Target, an IPExxxVDY family protein from a Flavobacteriales bacterium: MKLTMDEWMPQEPDFELYHIYCHQKGYRLCFALNEHFKFEFSRVKDFLEEDKKPHLPTYSQFMYVDEILHKEYFVIGNQPLVKELVIKEGDLFATEQPEFLIPELTKVDYFFKLYGPFSEEELEDIEDQLNVIPLINAAKRIDPSSHPAYLNLMH

Starting design, an 86-residue minibinder: SELMKQIVIGILKDDPGFRHVVRLLDPGNDNHQRLYKAAEALRANPNPSEAQKKFVFRQFQRAYAGFPRENVRAFLGYAERFAAAQ

In silico complex, binder last:
């Protein structure tokens, strides 16, 4: 038998994905998710913080692990945490343009990333349940293979 | 995946080579801590579900993402020899 390098790392997204549109901060979103789904989200190391480069932005990340069912849930912000990079010229050009995690998707507030197992019925129910949470303006299930930019969410 | 299968078997049998790679401890590395915890839970469950096997494998992949390719190739060779001895 032979084991190849292809088995070492995932070649495609191995997760389920939702876009969440929510104007609240990540901790408020995660509090609502915990209340509704009985999850236990907590804040973890920011997404891309491992780069160890102070010039690169990082993004808020929250994680819940269901250790009984072996499922993992992530909430990742699309807007960077650092914003005070602006202004100092003390002038009028002070423009705060967030460097979005996925720049093509400026309207998406959060990525909700799930590692299963999940049936299609469960994934549909999750979408429906997300959309009844008052804090959430909208949630939409997305095929993470539909765009190469979603590969950047593999962590 | 065949690699996942060998890692799971190696952990369940407490094979020294697989024990070594799941017990690398870096107190500042959450991925290593999650792998260690997942491996301990797997050893406590001799009949793991496919969900648990995949979960352990994900922790392994995260802990070793960026591992030097020469060292990956050496580990794959170890896993092949382990599999052949089963």

All structures and binding outcomes here were predicted by computation, and none was measured in an assay.

## Variant 1

The binder substitutions P16A and Q59N were modeled together and appeared to enhance binding. Position 16, in helix 2, had no stable target contact before or after. In helix 4, the shorter N59 kept the hydrogen bond that Q59 had made to target E72. Binder helix 1 shifted its contacts, with M4 now resting on target L3 and E7, but nothing clearly explained the gain. This became the working design.

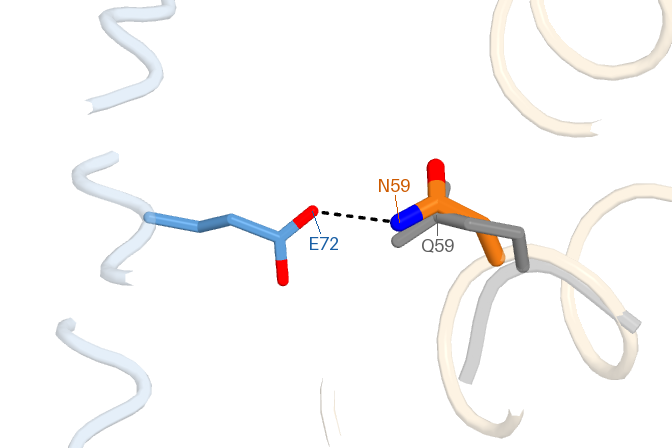
Q59N beside target E72, with the old side chain in gray, the new one in orange and the target in blue. Here and below, any dashes link polar atoms that lie close in one sampled model; a bond that most other predictions lack is treated as absent in the text.

## Variant 2

When K37L and Y64I were introduced, predicted binding declined. Leucine at 37, in helix 3, could not form lysine's salt bridge with target E67. In helix 4, Y64 had lain against target M5, W8 and M9, whereas I64 reached only M5. Either loss could have been responsible, and the pair was dropped.

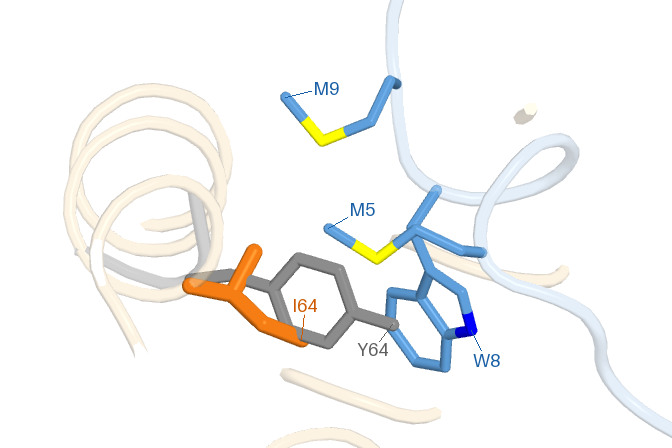
Y64I with target M5, W8 and M9.

## Variant 3

Modeling suggested that with F57T, R62H and A79S the binder lost much of its affinity. R62, in helix 4, had formed a salt bridge with target E72 and leaned on F74; histidine, shorter and mostly uncharged, only grazed them. T57 gave up a faint contact with target W8, while S79 still touched it. The broken salt bridge seemed the likeliest cause, and none of the substitutions was kept.

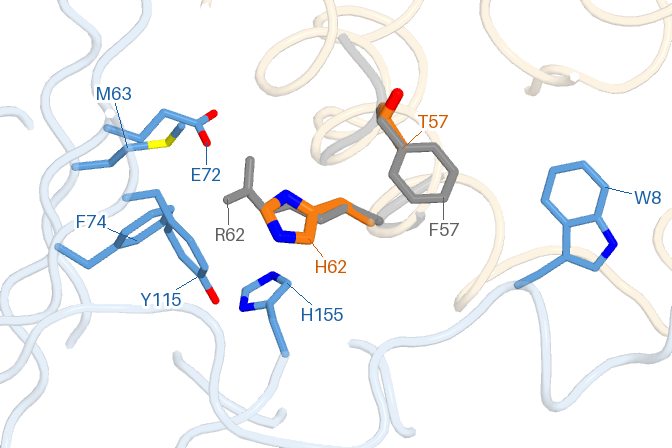
R62H and F57T with target residues including W8, E72 and F74.

## Variant 4

The D30N, Y64E, E80P variant lost a great deal of predicted affinity and was discarded. E64 put a charge beside a hydrophobic patch and no longer reached target W8. In helix 5, E80 had lain along target M1, K2 and L3 and hydrogen-bonded to the L3 backbone. Proline lost that bond and may also have distorted the helix. N30 lost only a marginal contact with target K45.

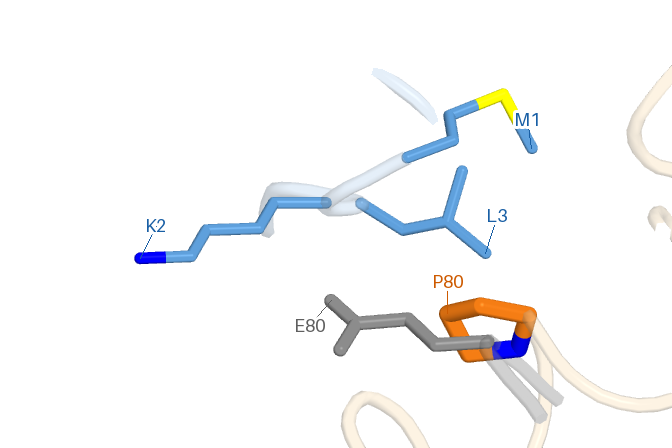
E80P with target M1, K2 and L3.

## Variant 5

What M4K and I7L did to predicted binding was leave it about as it was. In helix 1, K4 lost methionine's contact with target L3 but stayed against E7 and W8, adding a hydrogen bond to the E7 backbone. L7 met target W8 more loosely than isoleucine had. Gains and losses may have balanced, and the working design was unchanged.

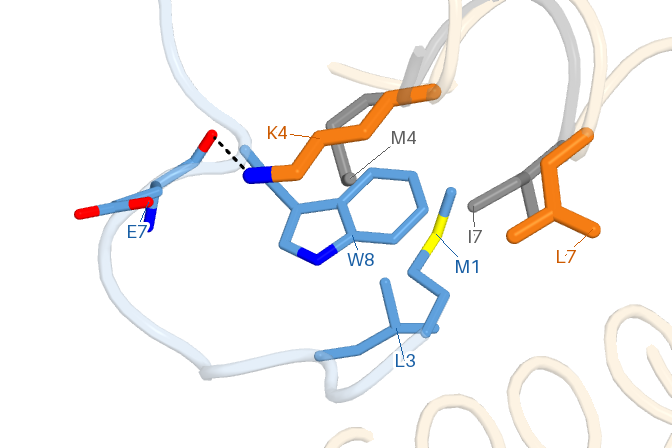
M4K and I7L with target M1, L3, E7 and W8.

## Variant 6

Binding was evaluated for R34E, F55I and A65M, which together hurt it badly in the prediction. The variant could not be placed reliably on the target, so its contacts were unknown, and it was dropped. In the working design, R34 rested on target M63, F55 covered V65, H70 and E72, and A65 only brushed M9. Losing the broad ring in helix 4 or reversing the charge in helix 3 could each have unseated the binder.

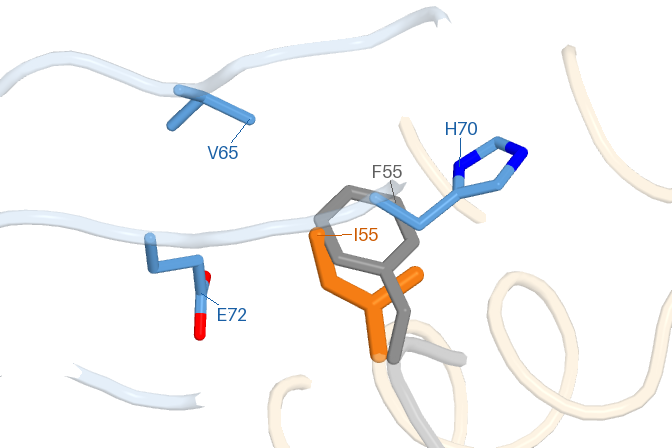
F55I with target V65, H70 and E72.

## Variant 7

Modeled together, M4D, F75Y and E80L appeared to impair binding. The short, acidic D4 kept contact with target W8 but lost L3 and E7. L80 could not make glutamate's hydrogen bond to the target L3 backbone. Y75, in helix 5, met target W8 as phenylalanine had, so the other positions seemed the more likely causes. The working design stood.

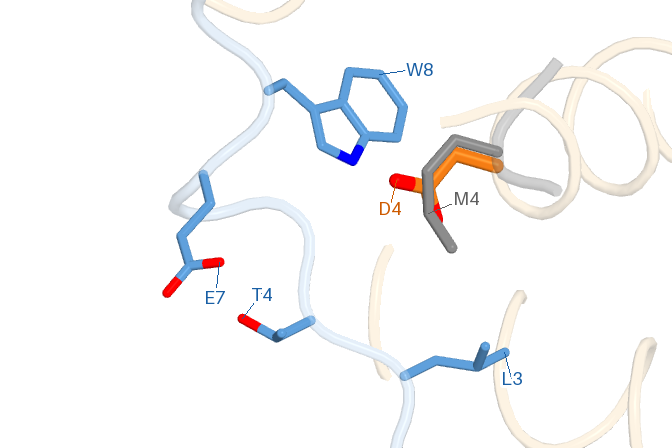
M4D with target L3, T4, E7 and W8.

## Variant 8

With M4A, R34L and A83L in the working design, predicted binding declined. Like aspartate, alanine at 4 reached only target W8, suggesting that this position needed length. L34 made weaker contact with target M63 than arginine had. L83 sat more firmly on target M1, apparently without making up the difference, and the set was not kept.

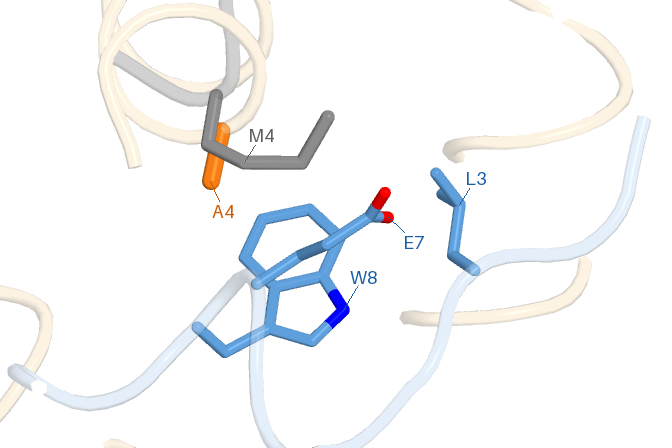
M4A with target L3, E7 and W8.

## Variant 9

Modeling suggested that upon Q52R and R58S the binder lost affinity sharply. No dependable binding arrangement emerged, and the pair was dropped. In helix 4, Q52 had rested on target H70. R58 had hydrogen-bonded to the H70 backbone, formed a salt bridge with E72 and lain against Y115. Serine was too short and lacked the charge to do all this, though R52 may also have contributed.

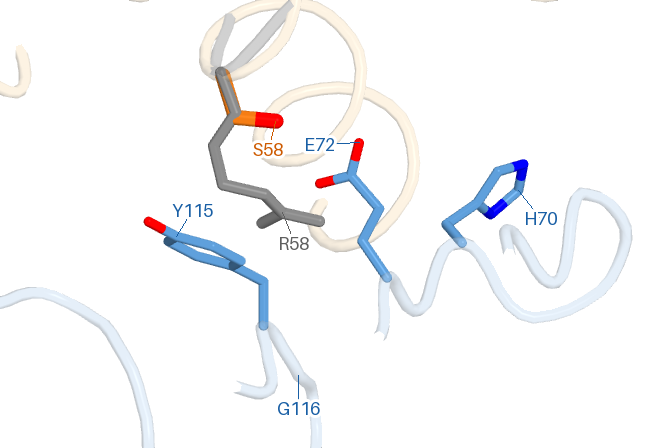
R58S, laid onto the earlier design's pose, with target H70, E72, Y115 and G116.

## Variant 10

The R62D, F75Q variant was predicted to bind far more weakly and was set aside. D62 replaced the salt bridge to target E72 with a nearby negative charge, which probably repelled it. Q75 still touched target W8, but binder I7 and V8 no longer did, so the hydrophobic packing may have loosened too.

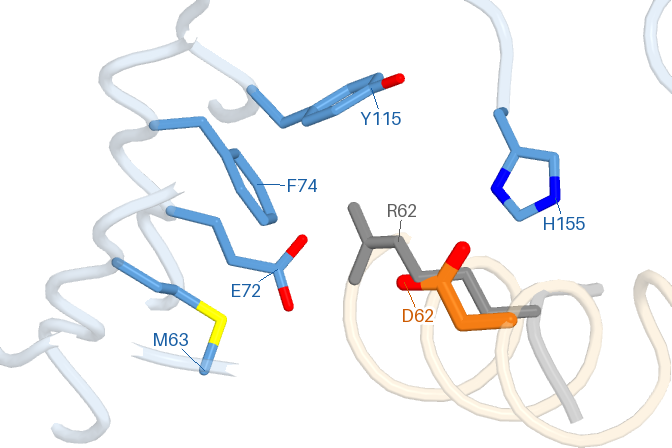
R62D with target residues including E72 and F74.

## Variant 11

What L3V, Q61F and R62H did to predicted binding was weaken it greatly. H62 again lost the salt bridge to target E72. In helix 4, Q61 had hydrogen-bonded to the target W8 backbone and touched M9; phenylalanine lay against W8 and P10 but could not make that bond. Binder V3 kept leucine's contact with target M1. Nothing was carried forward.

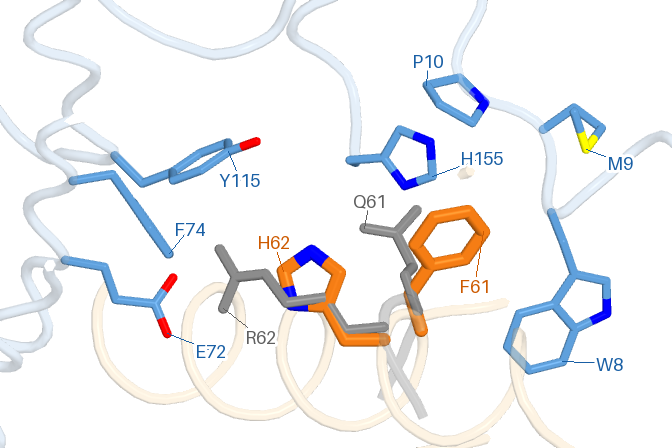
Q61F and R62H with target residues including W8, P10, E72 and H155.

## Variant 12

Binding was evaluated for Q61Y, R62L and F75Y, which hurt it severely in the model. Y61 rested on target P10 without the hydrogen bond to W8, and L62 met target H155 in place of E72 and F74. Y75 stayed on target W8. Nonpolar contact again seemed a poor exchange for the polar bonds of helix 4, and the variant was dropped.

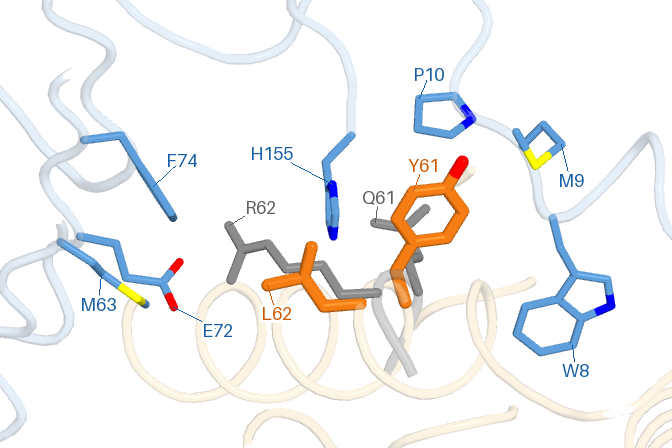
Q61Y and R62L with target residues including W8, P10, E72 and H155.

## Variant 13

V8L, R19E and Y64F were modeled next and appeared to enhance binding. F64 kept the ring against target M5 and W8, though it lost M9, and binder F57 and Q61 gained contact with target W8 and P10, respectively. L8 touched target W8 less than valine had, and position 19, in helix 2, stayed off the interface. A ring without the hydroxyl may have suited this nonpolar patch, but no substitution could be credited alone. This became the working design.

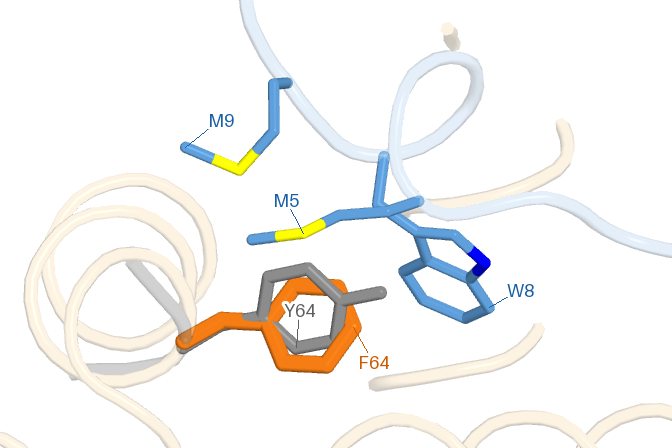
Y64F with target M5, W8 and M9.

## Variant 14

When R34K, A79L and E80D entered the new working design, predicted binding fell steeply. Aspartate at 80 kept the charge but lost the hydrogen bond to the target L3 backbone, suggesting that reach mattered. K34 only skimmed target M63. L79 added contact with target L3, while binder L76 left target W8 and N59 lost its bond to target E72. The set was not kept.

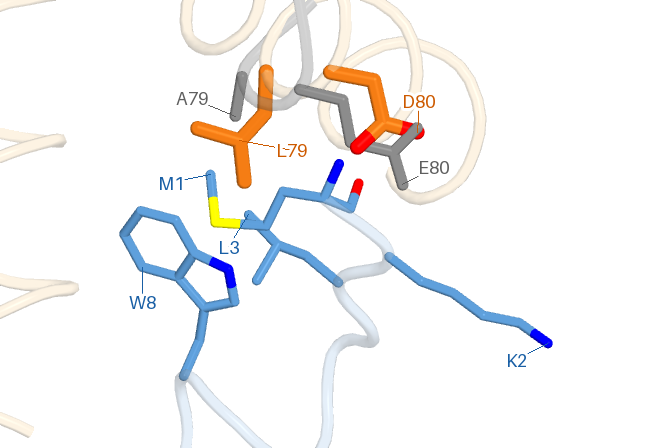
E80D and A79L with target M1, K2, L3 and W8.

## Variant 15

Modeling suggested that with F57W, A65L and A79I the binder lost affinity. W57 stayed on target W8, L65 sat more firmly on M9, and I79 reached L3 as well as W8. However, binder I7 lost target W8 and Q61 lost target M9. The larger side chains may have displaced their neighbors, and the working design was retained.

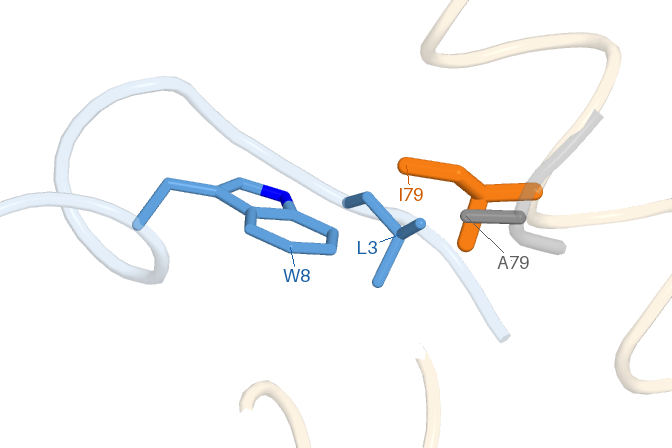
A79I with target L3 and W8.

## The resulting design

Variant 13 was the best overall, carrying V8L, P16A, R19E, Q59N and Y64F. It was predicted to bind far better than the start, with a confidently modeled interface.

Final sequence: SELMKQILIGILKDDAGFEHVVRLLDPGNDNHQRLYKAAEALRANPNPSEAQKKFVFRNFQRAFAGFPRENVRAFLGYAERFAAAQ

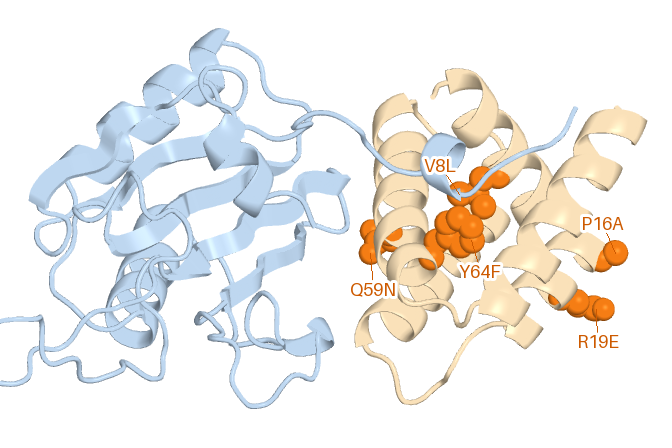
The whole final complex, with the target in pale blue, the binder in pale orange and side chains that differ from the start as orange spheres.

## What the target wanted

Every variant combined substitutions, so these preferences were inferred. Around target E72, the predictions favored long, positive side chains at binder 58 and 62, an amide at 59 and an aromatic ring at 55. Every variant that replaced R62 fared far worse. They also favored keeping K37 opposite target E67 and R34 against target M63.

Around target W8, the predictions favored a hydrophobic cluster of binder I7, F57, F60, F64, F75 and L76, with an aromatic ring at 64, a long side chain at 4 and a small one at 79. Binder Q61 and E80 hydrogen-bonded to the target backbone at W8 and L3, and every variant that replaced either was predicted to bind more weakly.

The predictions disfavored acidic residues at binder 62 or 64, short side chains at 4 or 58, and added bulk that came at the cost of a salt bridge or a hydrogen bond to the target backbone.